# Designing a minibinder for ribosomal protein uL13

A surface crowded with arginine and lysine poses a chemical problem: its charges are already well solvated, so a binder must offer partners that repay the loss of water. The target here, large ribosomal subunit protein uL13, presents such a surface.

Target sequence: MEVIDAKNTILGRMATEVAKKAMSGEEIAIINSEFAVISGKKEDIFKKYLERKQRGTPQHGPFFPSSPDQIVRRTIRGMLPYKTKKGKEAFRRIKTYVGIPEKYKNMECRKIGKQIDKLKCNFVFIHELSKFLNGKK

The starting design is a helical minibinder of 73 residues: DREEFEDQFYDVVDAADEELKALGKDLSQEQLNDFIDQAEGYMYQQRDSMSLEEMGEEILRLMKEAYLEYVSQ

Predicted structure:
Amino acid sequence: MEVIDAKNTILGRMATEVAKKAMSGEEIAIINSEFAVISGKKEDIFKKYLERKQRGTPQHGPFFPSSPDQIVRRTIRGMLPYKTKKGKEAFRRIKTYVGIPEKYKNMECRKIGKQIDKLKCNFVFIHELSKFLNGKK
Amino acid sequence: DREEFEDQFYDVVDAADEELKALGKDLSQEQLNDFIDQAEGYMYQQRDSMSLEEMGEEILRLMKEAYLEYVSQ
């Protein structure tokens, strides 16, 4: 099990690397999902994800939480060849979490991908996106 | 608890995906991912009121409905 700290990490870059590791057979836990970031303009990011959330809803009401860990996990799923057996198996090797689960509290964690200190454009934290998608203030 | 639900949900989704393939009603990867994005939260909210078998039946029904909706466009 490799534990990856998503704090201040650009989601797309991390997701690509995690997908590659999972395809090679590695088991991966991603912690601090709420503090991952998406690069770009806030308005564009919010519009994109809201459109995706509203698309094809089979029933009424806000029954569908968009928690930070699910946003991260769904992003990684999009980078796997999920229609293949290998892609499906790789996805099962990836677990995402809000904060640090007790079982990983004493484990050494890594950073991968690109961090925000190297970012030259706007970004949004995943917790901000999650709050927007759930309609909370 | 969340991990157990996720394992069960994806087992059920994978089985339904295979069944639709066998019927020639295969979703694209984008369509399947969109389906999962909508269905996981809904099924999680229902998790305490459904058995694993009931979840399997509901997911298959919803996936067939999603397929029909996509082809009607």
């Amino acid at each position: 099990m490799e534990v990856i700290d998503a704090k201040n990490t650009i989601l797309g870059r991390m997701a690509t690397e995690v997908a590659k590791k999972a395809m090679s057979g590695e088991e991966i836990a991603i912690i601090n999902s709420e503090f991952a970031v998406i690069s770009g303009k806030k308005e564009d990011i919010f519009k994109k994800y809201l459109e995706r959330k509203q698309r094809g809803t089979p029933q009424h009401g806000p029954f569908f939480p968009s928690s930070p860990d699910q946003i991260v996990r769904r992003t990684i799923r999009g980078m796997l060849p999920y229609k293949t057996k290998k892609g499906k198996e790789a996805f099962r090797r990836i677990k995402t979490y809000v904060g640090i689960p007790e079982k990983y509290k004493n484990m050494e964690c890594r950073k991968i991908g690109k961090q925000i200190d190297k970012l030259k454009c706007n970004f949004v934290f995943i917790h901000e996106l999650s709050k927007f998608l759930n309609g909370k203030k | 608890d969340r991990e157990e639900f996720e394992d069960q949900f994806y087992d059920v989704v994978d089985a339904a995906d295979e069944e639709l393939k066998a019927l020639g009603k295969d979703l694209s990867q984008e369509q399947l991912n969109d389906f999962i994005d909508q269905a996981e939260g809904y099924m999680y909210q229902q998790r305490d009121s459904m058995s694993l078998e009931e979840m399997g039946e509901e997911i298959l029904r919803l996936m067939k409905e999603a397929y029909l909706e996509y082809v009607s466009q």

All structures and outcomes below come from computation, so a gain or loss reflects a predicted interface rather than a measured affinity. Each candidate is made from the running best and compared with it.

## Helix 1 and the adjoining loop

What follows from changing D to G at position 14 and D to E at position 26? Predicted affinity decreases sharply. In the starting binder, D14 on helix 1 hydrogen-bonds to target Y82 and forms salt bridges with target K88 and R92, while binder D26 in the loop pairs with target K83. The candidate cannot be placed reliably, so its contacts are unknown. Glycine removes a well-connected carboxylate and may loosen the helix, but neither mutation is tested alone.

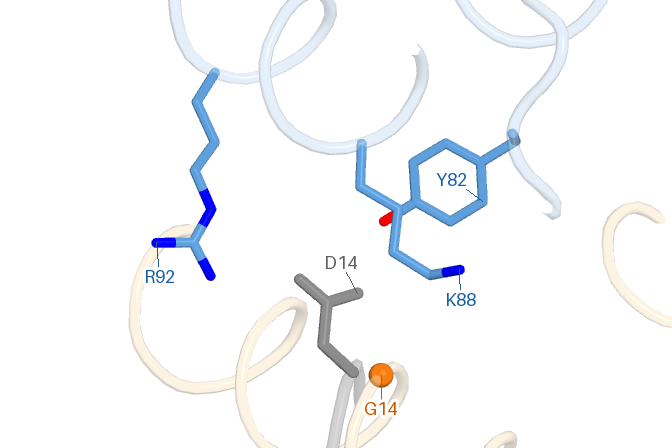
D to G at position 14 beside target Y82, K88 and R92, with the old side chain gray, the new residue orange and the target's residues blue. The close-ups each come from a single predicted structure, whose polar contacts are dashed; the discussion ignores those that don't recur across predictions.

How does the binder fare with E to V at position 3, D to G at position 17 and D to T at position 26? It is far less likely to bind, by the model. Binder E3 pairs with target K103, binder D17 with target K83 and K88, and binder D26 with target K83. No dependable pose emerges, plausibly because three acids facing a basic surface disappear together.

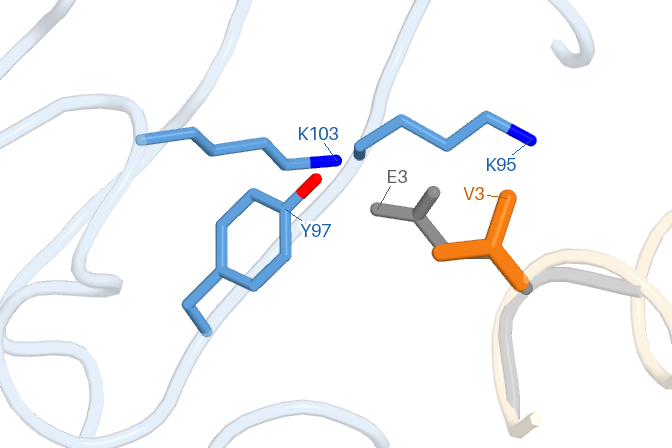
E to V at position 3, laid onto the earlier design's pose, near target K95, Y97 and K103.

What about E to K at position 3, S to T at position 28, Q to H at position 45 and E to V at position 69? This set is expected to help, and it becomes the running best. Binder position 3 trades its salt bridge to target K103 for one to target D69, hydrogen-bonds to the backbone of target T96, and rests against target Y97 instead of hydrogen-bonding to it. Binder T28 grazes target K83 as the serine does, position 45 loses its contact with target F63, and position 69 has no lasting contact either way. The lysine may be exploiting an acidic spot on a basic surface, though its share is not isolated.

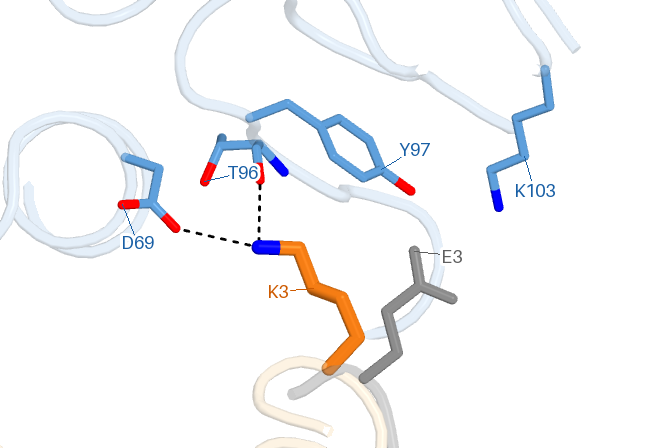
E to K at position 3, with target D69, T96, Y97 and K103.

## The two helices around target R77 and Y82

Does N to H at position 33 make a difference? Predicted affinity increases, and the histidine is carried forward. This helix 2 position keeps its hydrogen bonds and packing with target R77 and now also lies against target Y82. The imidazole ring seems to suit the spot by adding a flat surface while remaining polar. Elsewhere, binder E40 gains contact with target P65, and binder Q38 loses a hydrogen bond to the backbone of target K53.

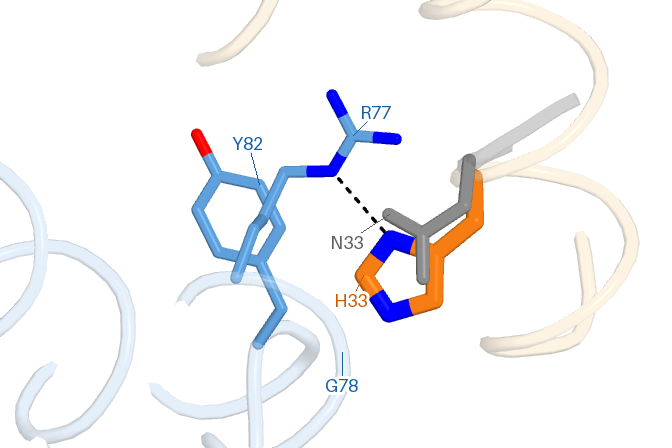
N to H at position 33, with target R77, G78 and Y82.

What comes of E to M at position 6, Q to N at position 29 and H to M at position 33? The result is a large predicted loss. In the running best, binder E6 pairs with target R73, binder Q29 hydrogen-bonds to the backbone of target Y82, and binder H33 engages target R77. The candidate has no trustworthy placement. Methionine cannot reproduce those polar side-chain interactions and asparagine has a shorter reach than glutamine, so any of the three could contribute.

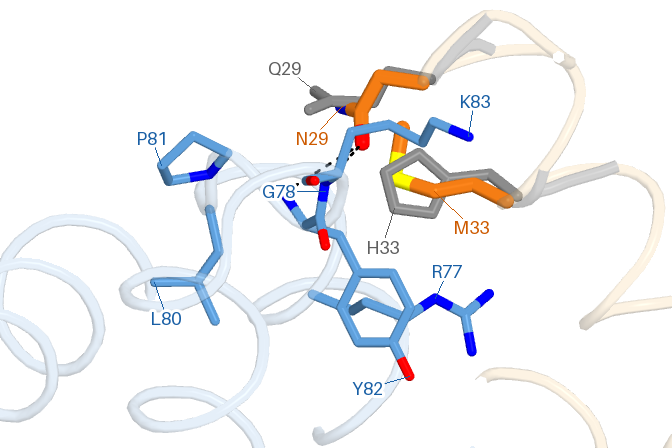
Q to N at position 29 and H to M at position 33, near target R77, P81, Y82 and K83.

How does D to Y at position 7 turn out? It is predicted to impair binding. The aspartate forms a salt bridge with target K95, whereas the tyrosine only leans on that lysine. Binder E6 also loses its bridge to target R73, and binder Y10 its backbone hydrogen bond with target R92. Packing appears to be a poor substitute for charge pairing here.

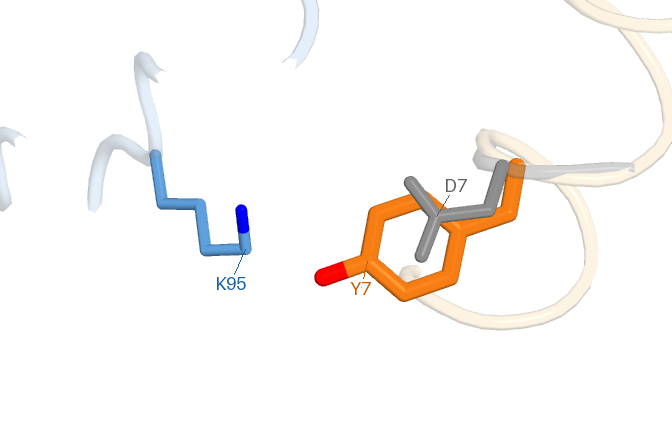
D to Y at position 7, next to target K95.

What happens with D to N at position 7, Y to W at position 10, D to A at position 11 and D to E at position 17? Binding becomes much less likely, by the model, which finds no convincing pose. Beforehand, binder Y10 nestles among target R77, Y82, F91 and R92 and hydrogen-bonds to that R77. Binder D7, D11 and D17 pair with target K95, R92 and the K83/K88 pair, respectively. Losing two charges while enlarging a closely surrounded ring may be more than helix 1 can accommodate.

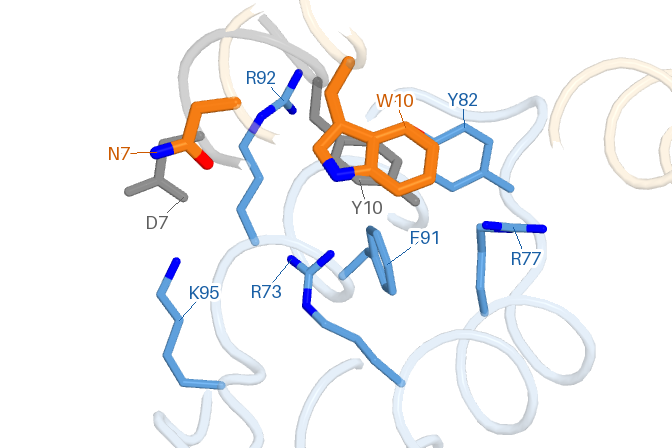
Y to W at position 10 and D to N at position 7, among target R73, R77, Y82, F91, R92 and K95.

Where do K to R at position 3, I to Y at position 36 and Y to F at position 42 lead? They are expected to hurt badly. Binder K3 has its bridge to target D69, binder I36 sits against target R77 and Y82, and binder Y42 only brushes target F63. Tyrosine might crowd position 36, but without a reliable structure the cause stays open.

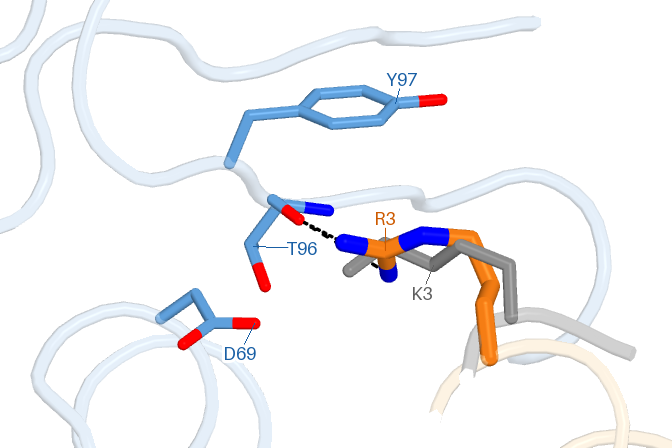
K to R at position 3, with target D69, T96 and Y97.

And L to M at position 27, D to N at position 34 and I to Q at position 36? These give a predicted gain, and all three enter the running best. Binder Q36 hydrogen-bonds to target R77 and Y82, where isoleucine offers only packing. Binder M27 retains the backbone hydrogen bond to target K83, while binder N34 gives up the aspartate's bridge to target R55 and just skims target R52 and T57.

Among other shifts, binder D7 and E40 gain bridges to target R73 and R74, respectively, and binder D17 loses one to target K88. Supplying a polar partner at position 36 is a plausible reason for the gain, although the mutations are not separated.

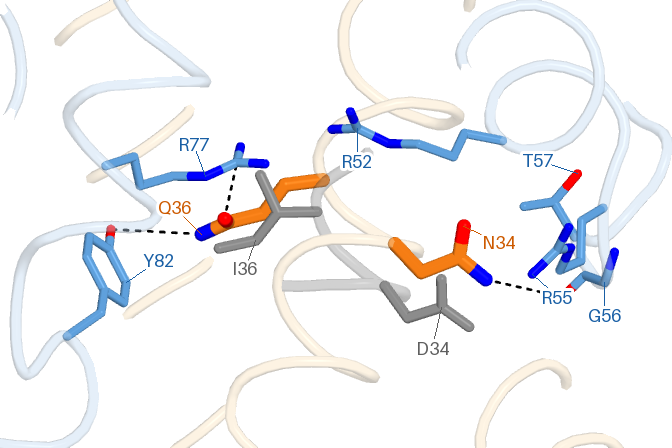
I to Q at position 36 and D to N at position 34, with target R52, R55, T57, R77 and Y82.

## The binder's N terminus and the target loop around P58

What does R to T at position 2 do? Predicted affinity is about unchanged, and the running best keeps its arginine. Binder R2 makes only glancing contact with target Q70, and threonine makes none that persists. Binder D17 regains its bridge to target K88 as binder D7 loses its bridge to target R73, changes that may offset each other.

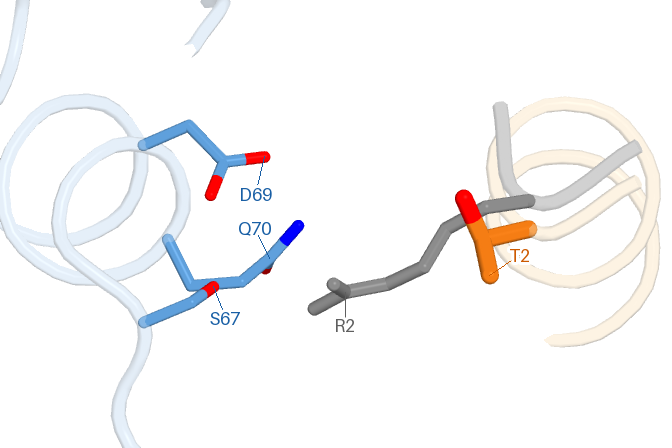
R to T at position 2, near target S67, D69 and Q70.

How about K to R at position 3 with Y to H at position 42? Predicted affinity falls steeply, and no credible pose is found. In the running best, binder K3 contacts target D69, T96 and Y97, and binder Y42 rests on target H60. Arginine preserves the charge, but its broader tip may fit poorly. Both candidates carrying it also alter position 42, however, so it cannot take the blame alone.

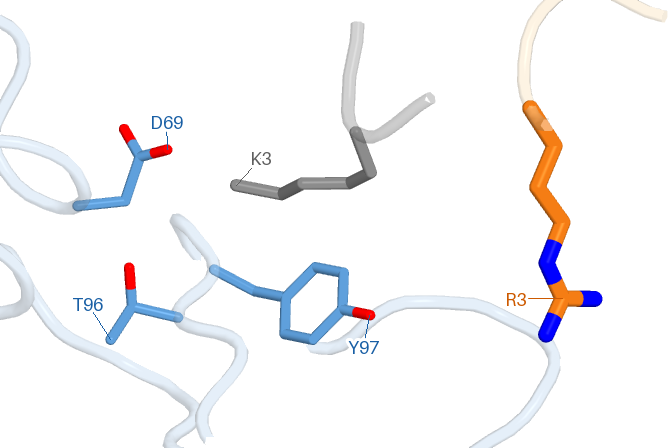
K to R at position 3, overlaid on the earlier design's pose, with target D69, T96 and Y97.

What is the effect of L to E at position 32, N to I at position 34 and Y to F at position 42? The combination is predicted to impair binding severely. Binder L32 lies against target Y82, binder N34 lightly touches target R52 and T57, and binder Y42 meets target H60. The new contacts cannot be modelled with confidence. A carboxylate may be costly where leucine covers an aromatic ring, though the other mutations could matter too.

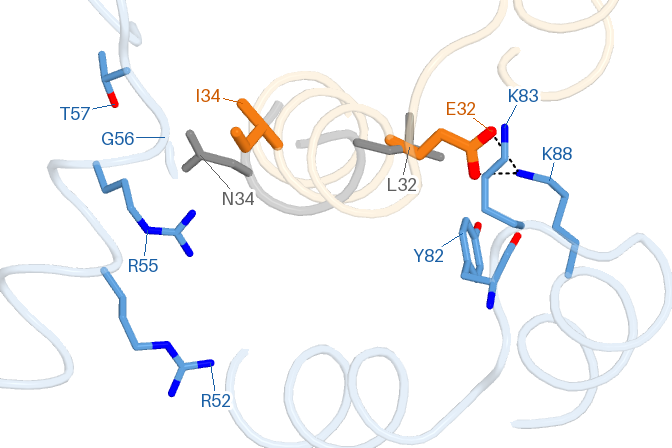
L to E at position 32 and N to I at position 34, near target R52, T57, Y82 and K83.

What results from K to N at position 3 and Q to F at position 38? This candidate is more likely to bind, by the model, and becomes the running best. Binder F38 lies against target T57 and P58, whereas the glutamine touches that T57 and hydrogen-bonds to the backbone of target K53. Aromatic rings often stack well on proline, which may explain the gain.

Binder N3 keeps the hydrogen bond to the backbone of target T96 and touches target K95, but lacks the bridge to target D69. Binder E6 is also no longer close to the like charge of target D69, and binder Y42 leaves target H60. Either mutation could be responsible.

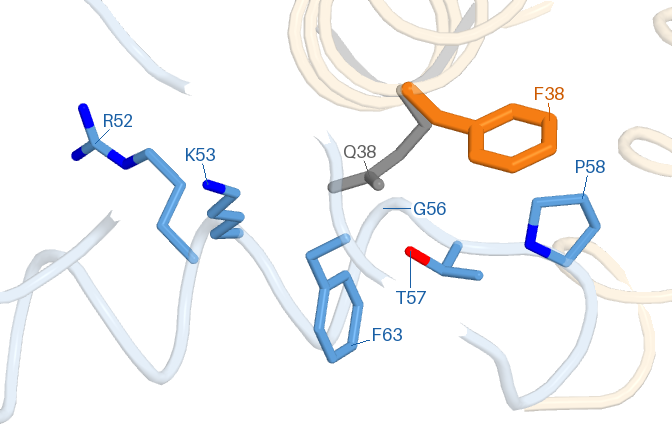
Q to F at position 38, with target K53, G56, T57 and P58.

Does D to N at position 48 matter? The prediction hardly moves, and the mutation is not kept. Neither residue at this binder loop position makes lasting contact with the target, so the charge there probably contributes little.

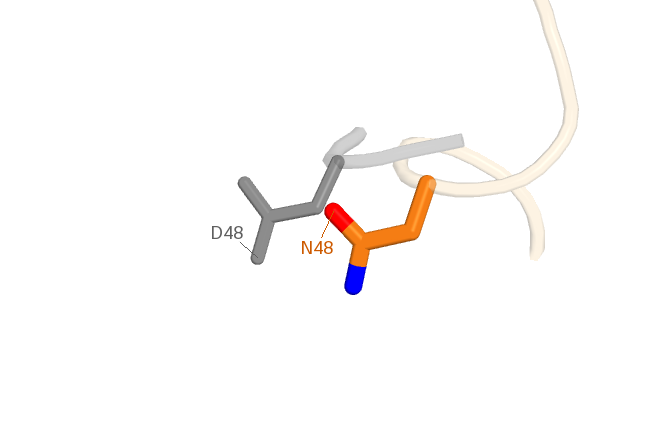
D to N at position 48, with no target residue close enough to draw.

How do R to T at position 2 and K to E at position 21 fare together? They bring a predicted loss. Binder R2 now rests on target Q70 and binder K21 grazes target K83, while neither replacement holds a contact. Losing the arginine's packing may count, but that mutation is neutral in the earlier background, and an acid near a lysine would ordinarily seem favorable. The contacts do not fully explain this result.

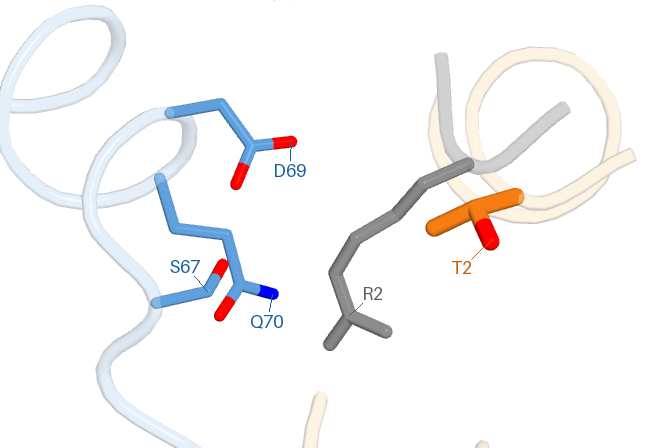
R to T at position 2, beside target S67, D69 and Q70.

What of Q to L at position 29, F to L at position 38 and Y to H at position 70? Predicted affinity decreases. Binder L29 still touches target K83 but cannot make glutamine's hydrogen bonds to the backbone of target L80 and Y82. Binder L38 meets target G56 instead of T57 and P58. On helix 3, binder H70 loses the tyrosine's packing and hydrogen bond with target G56. Each change plausibly loosens the hold on a target loop.

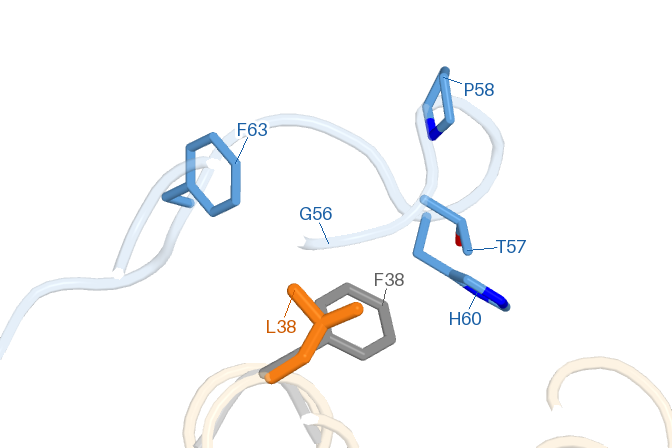
F to L at position 38, with target G56, T57, P58, H60 and F63.

## The whole interface

The overall best is the candidate that introduces binder N3 and F38, and it also carries M27, T28, H33, N34, Q36, H45 and V69. By the model, it is far more likely to bind than the starting design, and its interface is predicted with confidence.

Its sequence: DRNEFEDQFYDVVDAADEELKALGKDMTQEQLHNFQDFAEGYMYHQRDSMSLEEMGEEILRLMKEAYLVYVSQ

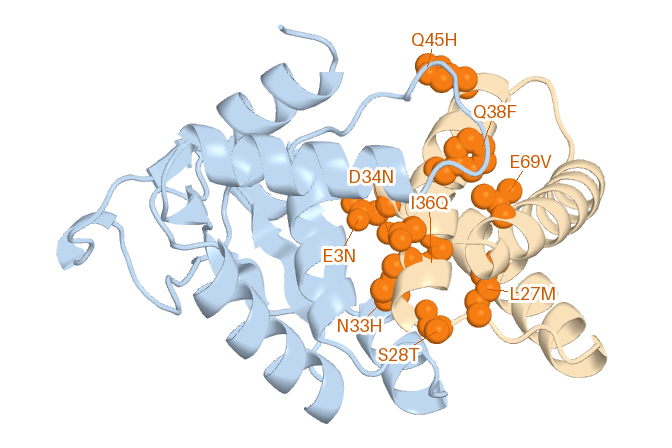
The final complex, with the target pale blue, the binder pale orange and side chains that differ from the start as orange spheres.

The predictions favor a binder that meets this target's positive charges with well-placed acids. Binder E6, D7, D11, D14 and D17 line helix 1 opposite target R73, K95, R92 and K83. Binder D26 also pairs with target K83, and binder D37 and E40 engage target R74.

Around target R77 and Y82, they favor side chains that combine shape with hydrogen bonding: binder Y10, H33 and Q36, supported by nonpolar L32 and by Q29 reaching the target backbone. At the edges, they favor an aromatic ring at binder position 38 against target P58, and a residue at position 3 that hydrogen-bonds to the backbone of target T96. The evidence is cleanest for binder H33 and D7, each tested by a single mutation.

The predictions argue against stripping acids from the contact face or trading polar partners for purely hydrophobic ones. Glycine in helix 1, arginine at position 3, bulkier rings at 10 or 36, charge at 32 and replacement of binder Y42 also warrant caution, since each accompanies a large predicted loss, though only ever alongside other mutations.